Changing a minibinder against AF_1993 from Archaeoglobus fulgidus

The target, uncharacterized protein AF_1993 (possibly just one domain of it): NYYYEANYDKELVAYDEGVFNDRVHFTSELLGPGTYRIIAGGTGIVEDIEIIDRSGNVVAKHEDTTNLLYGSSNSFVVRVNYAPPNPGEEYEATIEIYRYVEK

The 93-residue starting binder: SKVRITIKIEADSPEEAKKLLEEILKFALELARKLGIWVRYRIKIEDGTIEIEITVEAEDPEVAREFAKKIEQLAREIADQMGVKVEITIEVE

The site centers on a target strand running from Leu68 to Ser72. The binder's second strand lies alongside it, pairing backbone to backbone with target Leu69, Gly71 and the adjoining loop residue Ser73. The binder's first helix meets the target near its N-terminus, around Tyr3, Asn7 and Tyr8.

All structures here are predicted, and the binding outcomes are computed from them, not measured. Each variant is built on and compared with the reference, meaning the best design so far. Changes are always in the binder.

1. Tyr41 to Ser and Arg42 to Leu, both on the second strand. Tyr41 hydrogen-bonds to target Thr35, rests against Thr35 and Gly71, and pairs with the Gly71 backbone. Arg42 lies against target His62 and Leu68 and forms a salt bridge with Asp64. The predicted effect on binding: probable impairment, and a large one. The variant cannot be placed reliably on the target, so there are no new contacts to read. Losing an aromatic ring and a charge pair could each be costly, but they are not separated here.

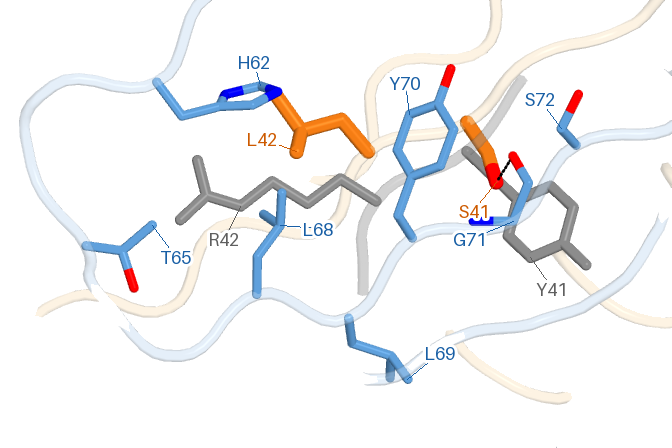
Arg42 to Leu and Tyr41 to Ser, with old side chains gray, new ones orange, and target residues including His62, Leu68 and Gly71 blue. These views use one predicted model apiece and draw its polar contacts as dashes; the text goes by what most predictions agree on, which may be fewer bonds.

2. Pro14 to Leu, Tyr41 to Thr and Ile45 to Gln. Pro14, on the first helix, touches target Tyr3, while Tyr41 covers target Thr35 and Gly71, and Ile45 meets target Asn1. The likely effect is that binding gets much weaker. Again no dependable binding arrangement emerges. Replacement of Tyr41 is shared with the previous variant, which makes it a suspect, though the other changes may contribute.

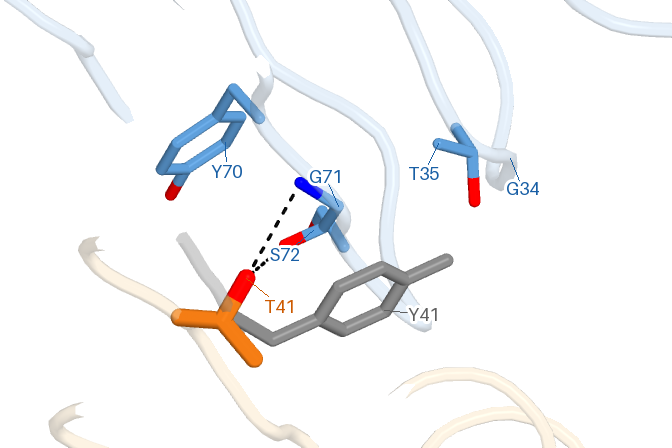
Tyr41 to Thr beside target Gly34, Thr35 and Gly71.

3. Trp38 to Thr, Glu53 to Trp and Thr55 to Phe. Trp38, on the second strand, contacts target Asp53, Val59 and Asn74 and hydrogen-bonds to Ser72. The other two sit on the third strand without lasting target contact. Taken together, the changes appear to favor predicted binding slightly, and this becomes the reference. Thr38 hydrogen-bonds to target Asn74, while Trp53 and Phe55 stay off the interface. Binder Tyr41 gains contact with target Ser72, but Arg40 loses its hydrogen bond to the target Val59 backbone and Arg42 its contact with target Tyr70. A large ring at position 38 seems dispensable, although no single change can claim the gain.

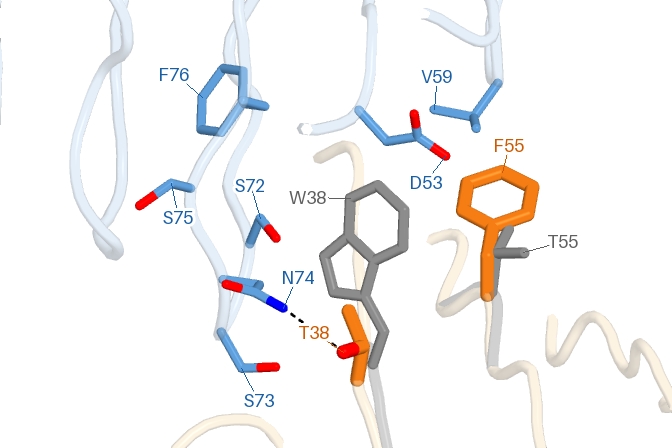
Trp38 to Thr and Thr55 to Phe, with target Asp53, Val59, Ser72 and Asn74.

4. Trp53 to Glu and Glu57 to Ile, third-strand positions that do not consistently reach the target. With these changes, the computed affinity stays about where it was, and the reference is kept. Neither new side chain engages the target, which probably explains why such different chemistry matters so little.

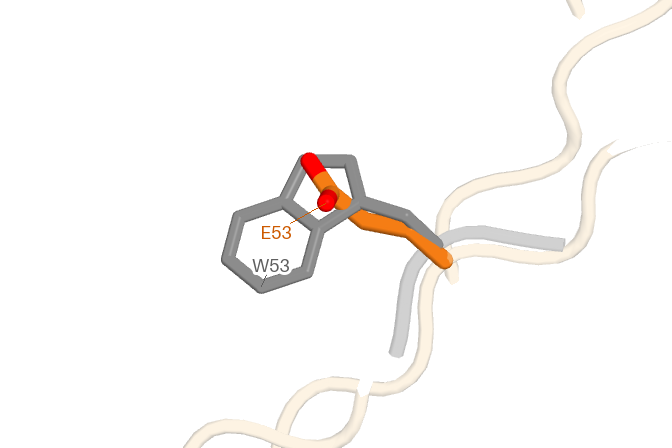
Trp53 to Glu, with no target residue near enough to draw.

5. Glu22 to Arg and Trp53 to Glu. In the reference, Glu22 on the first helix hydrogen-bonds to target Asn7, and Trp53 has no regular partner on the target. What this variant does to predicted binding is reduce it slightly. Arg22 only grazes target Asn7, Tyr8 and Glu102. Since Glu53 was tolerated in variant 4, the lost hydrogen bond at position 22 is the likelier cause.

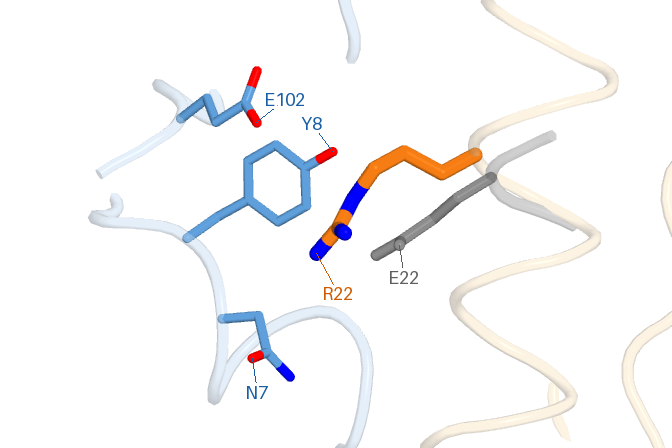
Glu22 to Arg near target Asn7, Tyr8 and Glu102.

6. Trp53 to Leu, alone, at the same position outside the interface. The binder bearing Leu53 is expected to stick about as well as the reference, which stays in place. Leucine makes no lasting target contact either, suggesting that the tryptophan ring itself adds little.

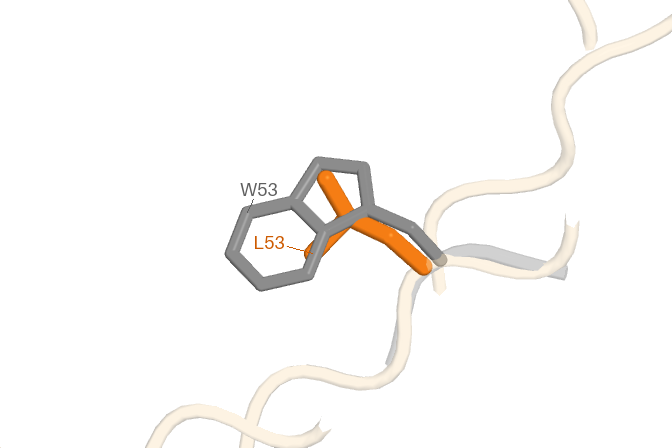
Trp53 to Leu, with no target residue within drawing range.

7. Thr38 to Leu and Arg42 to Tyr. Thr38 hydrogen-bonds to target Asn74, and Arg42 lies across target His62 and Leu68 while pairing with the charge of Asp64. The forecast for binding: probable impairment, by a wide margin. Leu38 still touches Asn74 but its side chain cannot hydrogen-bond. Tyr42 hydrogen-bonds to His62 and contacts Leu68 and Tyr70, with the salt bridge gone. Binder Glu15 picks up target Tyr2 and Tyr3, while binder Arg40 and Tyr41 lose some packing. Plausibly the new contacts cannot repay the lost polar ones, though either change could be responsible.

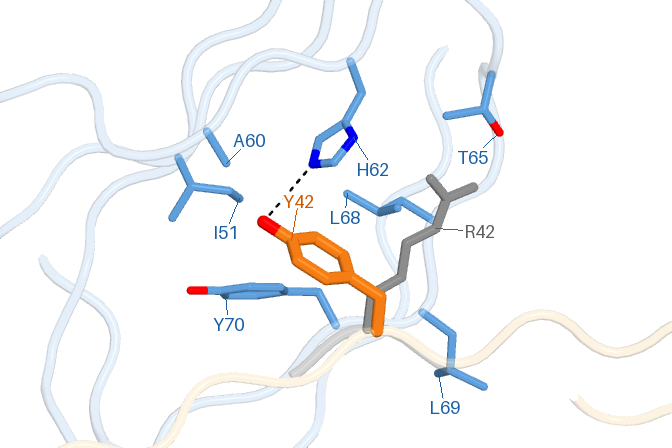
Arg42 to Tyr among target His62, Leu68 and Tyr70.

8. Arg33 to Gln, on the first helix, and Trp53 to Glu. Neither old residue keeps contact with the target. As a pair, they appear to favor modelled binding slightly, and both enter the reference. The new residues do not engage the target either, so contacts do not explain the gain. Position 53 has seemed indifferent so far, which tentatively points to Gln33.

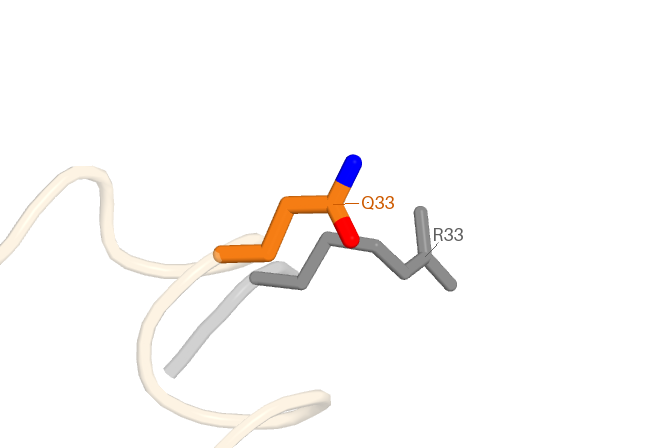
Arg33 to Gln, with no target residue close enough to show.

9. Gln33 to Arg and Glu53 to Arg, both at positions away from the interface. With these changes, the predicted affinity falls slightly. Neither arginine finds a stable target partner. Added positive charge might matter, but the contacts offer no explanation.

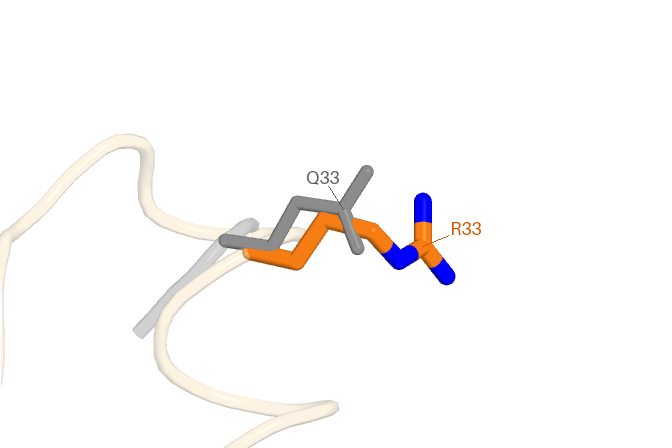
Gln33 to Arg, with the target too distant to draw.

10. Gln33 to Arg and Phe55 to Tyr, again replacing residues without persistent target contact. Relative to the reference, this variant slightly reduces computed binding. The replacements also stay clear of the target. Arg33 is common to this small loss and the previous one, consistent with a mild, indirect preference for glutamine.

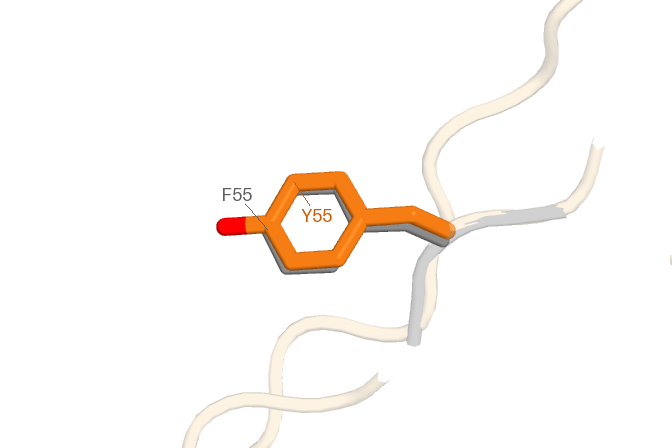
Phe55 to Tyr, with no target residue nearby to display.

11. Lys18 to Phe, Val39 to Ile and Ile71 to Leu. Lys18, on the first helix, leans on target Tyr3 and Asn7. Val39 bonds through its backbone to target Ser73, and Ile71, on the second helix, is off the interface. This binder is predicted to stick better than the reference and replaces it. Phe18 nestles against target Tyr3, Tyr4, Asn7 and Tyr8. Ile39 keeps the Ser73 pairing and its backbone also bonds to Ser72, while Leu71 remains out of contact. Binder Tyr41 gains a hydrogen bond to the target Gly34 backbone, and binder Leu21 loses touch with target Tyr4. An aromatic ring among tyrosines is an attractive explanation, but all three changes arrive together.

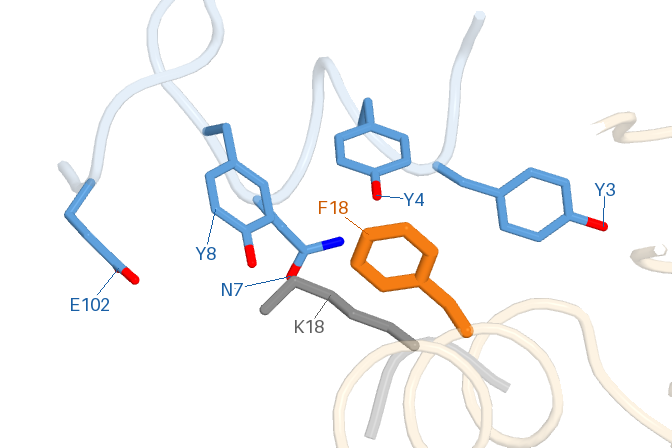
Lys18 to Phe beside target Tyr3, Tyr4, Asn7 and Tyr8.

12. Tyr41 to His, alone. Tyr41 now hydrogen-bonds to target Thr35 and the Gly34 backbone, covers Thr35, Gly71 and Ser72, and pairs with the Gly71 backbone. The modelled verdict: probable impairment, and a severe one. His41 keeps the Thr35 hydrogen bond and the Gly71 contacts, but loses the bond to Gly34 and the packing against Thr35 and Ser72. The helix contacts shift too, with binder Phe18 trading target Tyr4 and Asn7 for Asn1 and Tyr2. Histidine presumably lacks the reach and surface of tyrosine, which also fits the serine and threonine variants.

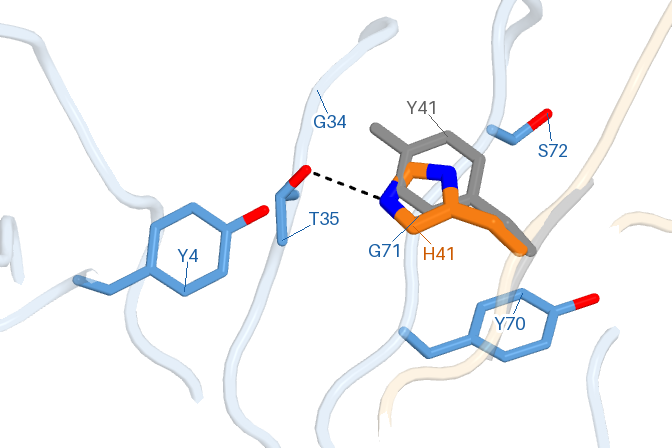
Tyr41 to His near target Gly34, Thr35, Gly71 and Ser72.

13. Phe18 to Lys, Gln33 to Arg and Leu71 to Ile. Only Phe18 touches the target, at Tyr3, Tyr4, Asn7 and Tyr8. The expected effect is that binding gets weaker. Lys18 retains only Asn7 and Tyr8, although binder Ile50 now meets target Tyr3. Ile39 is still present, so it cannot hold the earlier gain in this setting. Lost aromatic packing is a reasonable inference, with Arg33 and possibly Ile71 contributing.

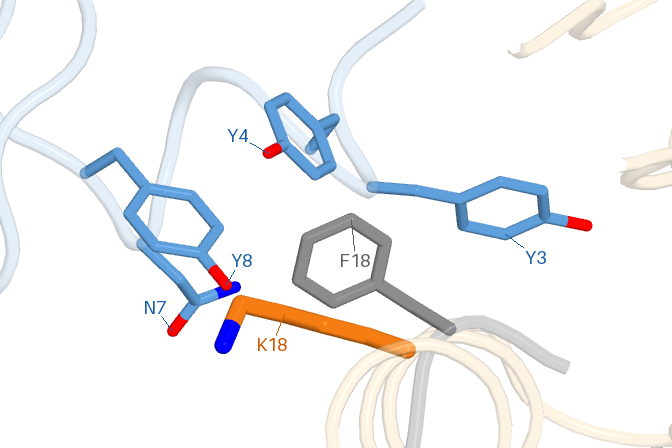
Phe18 to Lys with target Tyr3, Tyr4, Asn7 and Tyr8.

14. Leu25 to His and Arg40 to Trp. Leu25, on the first helix, brushes target Tyr4 and Thr35. Arg40, on the second strand, lies against target Val59 and Tyr70, hydrogen-bonding to Tyr70 and the Val59 backbone. Together, the changes appear roughly neutral for predicted binding and are not kept. His25 just skims Thr35. Trp40 preserves the Val59 and Tyr70 packing and both touches and hydrogen-bonds to Ser72. Elsewhere, binder Glu15 bonds to target Tyr3 and binder Glu22 loses packing against target Tyr8. Gains and losses may simply cancel.

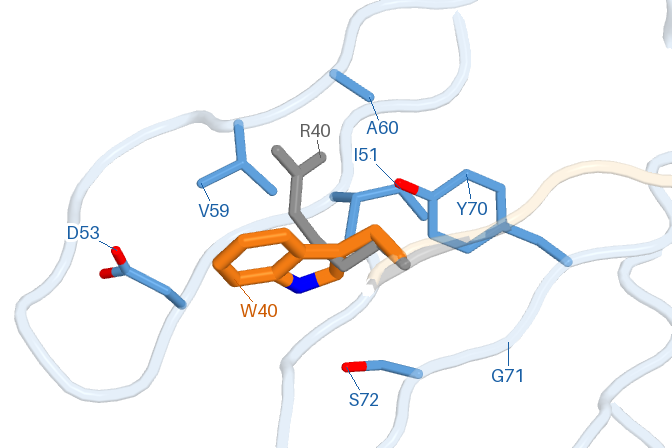
Arg40 to Trp among target Val59, Tyr70 and Ser72.

The best design overall is variant 11: SKVRITIKIEADSPEEAFKLLEEILKFALELAQKLGITIRYRIKIEDGTIEIEIFVEAEDPEVAREFAKKLEQLAREIADQMGVKVEITIEVE

It carries Lys18 to Phe, Arg33 to Gln, Trp38 to Thr, Val39 to Ile, Thr55 to Phe and Ile71 to Leu, with position 53 back at its original glutamate. Its interface is modelled with confidence, and it is predicted to bind far better than the start.

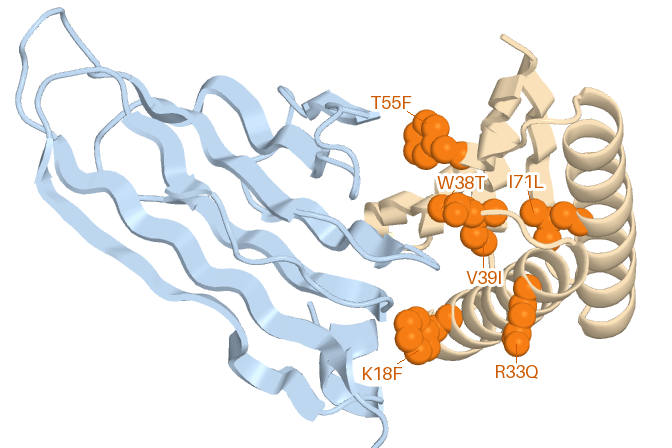
The final complex, with the target pale blue, the binder pale orange, and side chains that differ from the start as orange spheres.

For this target, the predictions favor a binder strand whose positions 39, 41 and 43 pair with the backbone of target Ser73, Gly71 and Leu69. The clearest side-chain preference is tyrosine at 41, reaching target Gly34 and Thr35. Arginine at 42, opposite target Asp64, and a small hydrogen-bonding residue at 38, beside target Asn74, are supported only by combined changes. Position 40 seems to accept either arginine or tryptophan across target Val59 and Tyr70.

On the first helix, the predictions favor phenylalanine at 18 against the target's N-terminal tyrosines, glutamate at 22 for hydrogen bonding to target Asn7 or Tyr8, and, weakly, glutamine over arginine at 33. Position 53 looks largely free. They argue mildly against arginine at 22, strongly against giving up the polar partnerships of 38 and 42 together, and most directly against shrinking Tyr41, even to histidine.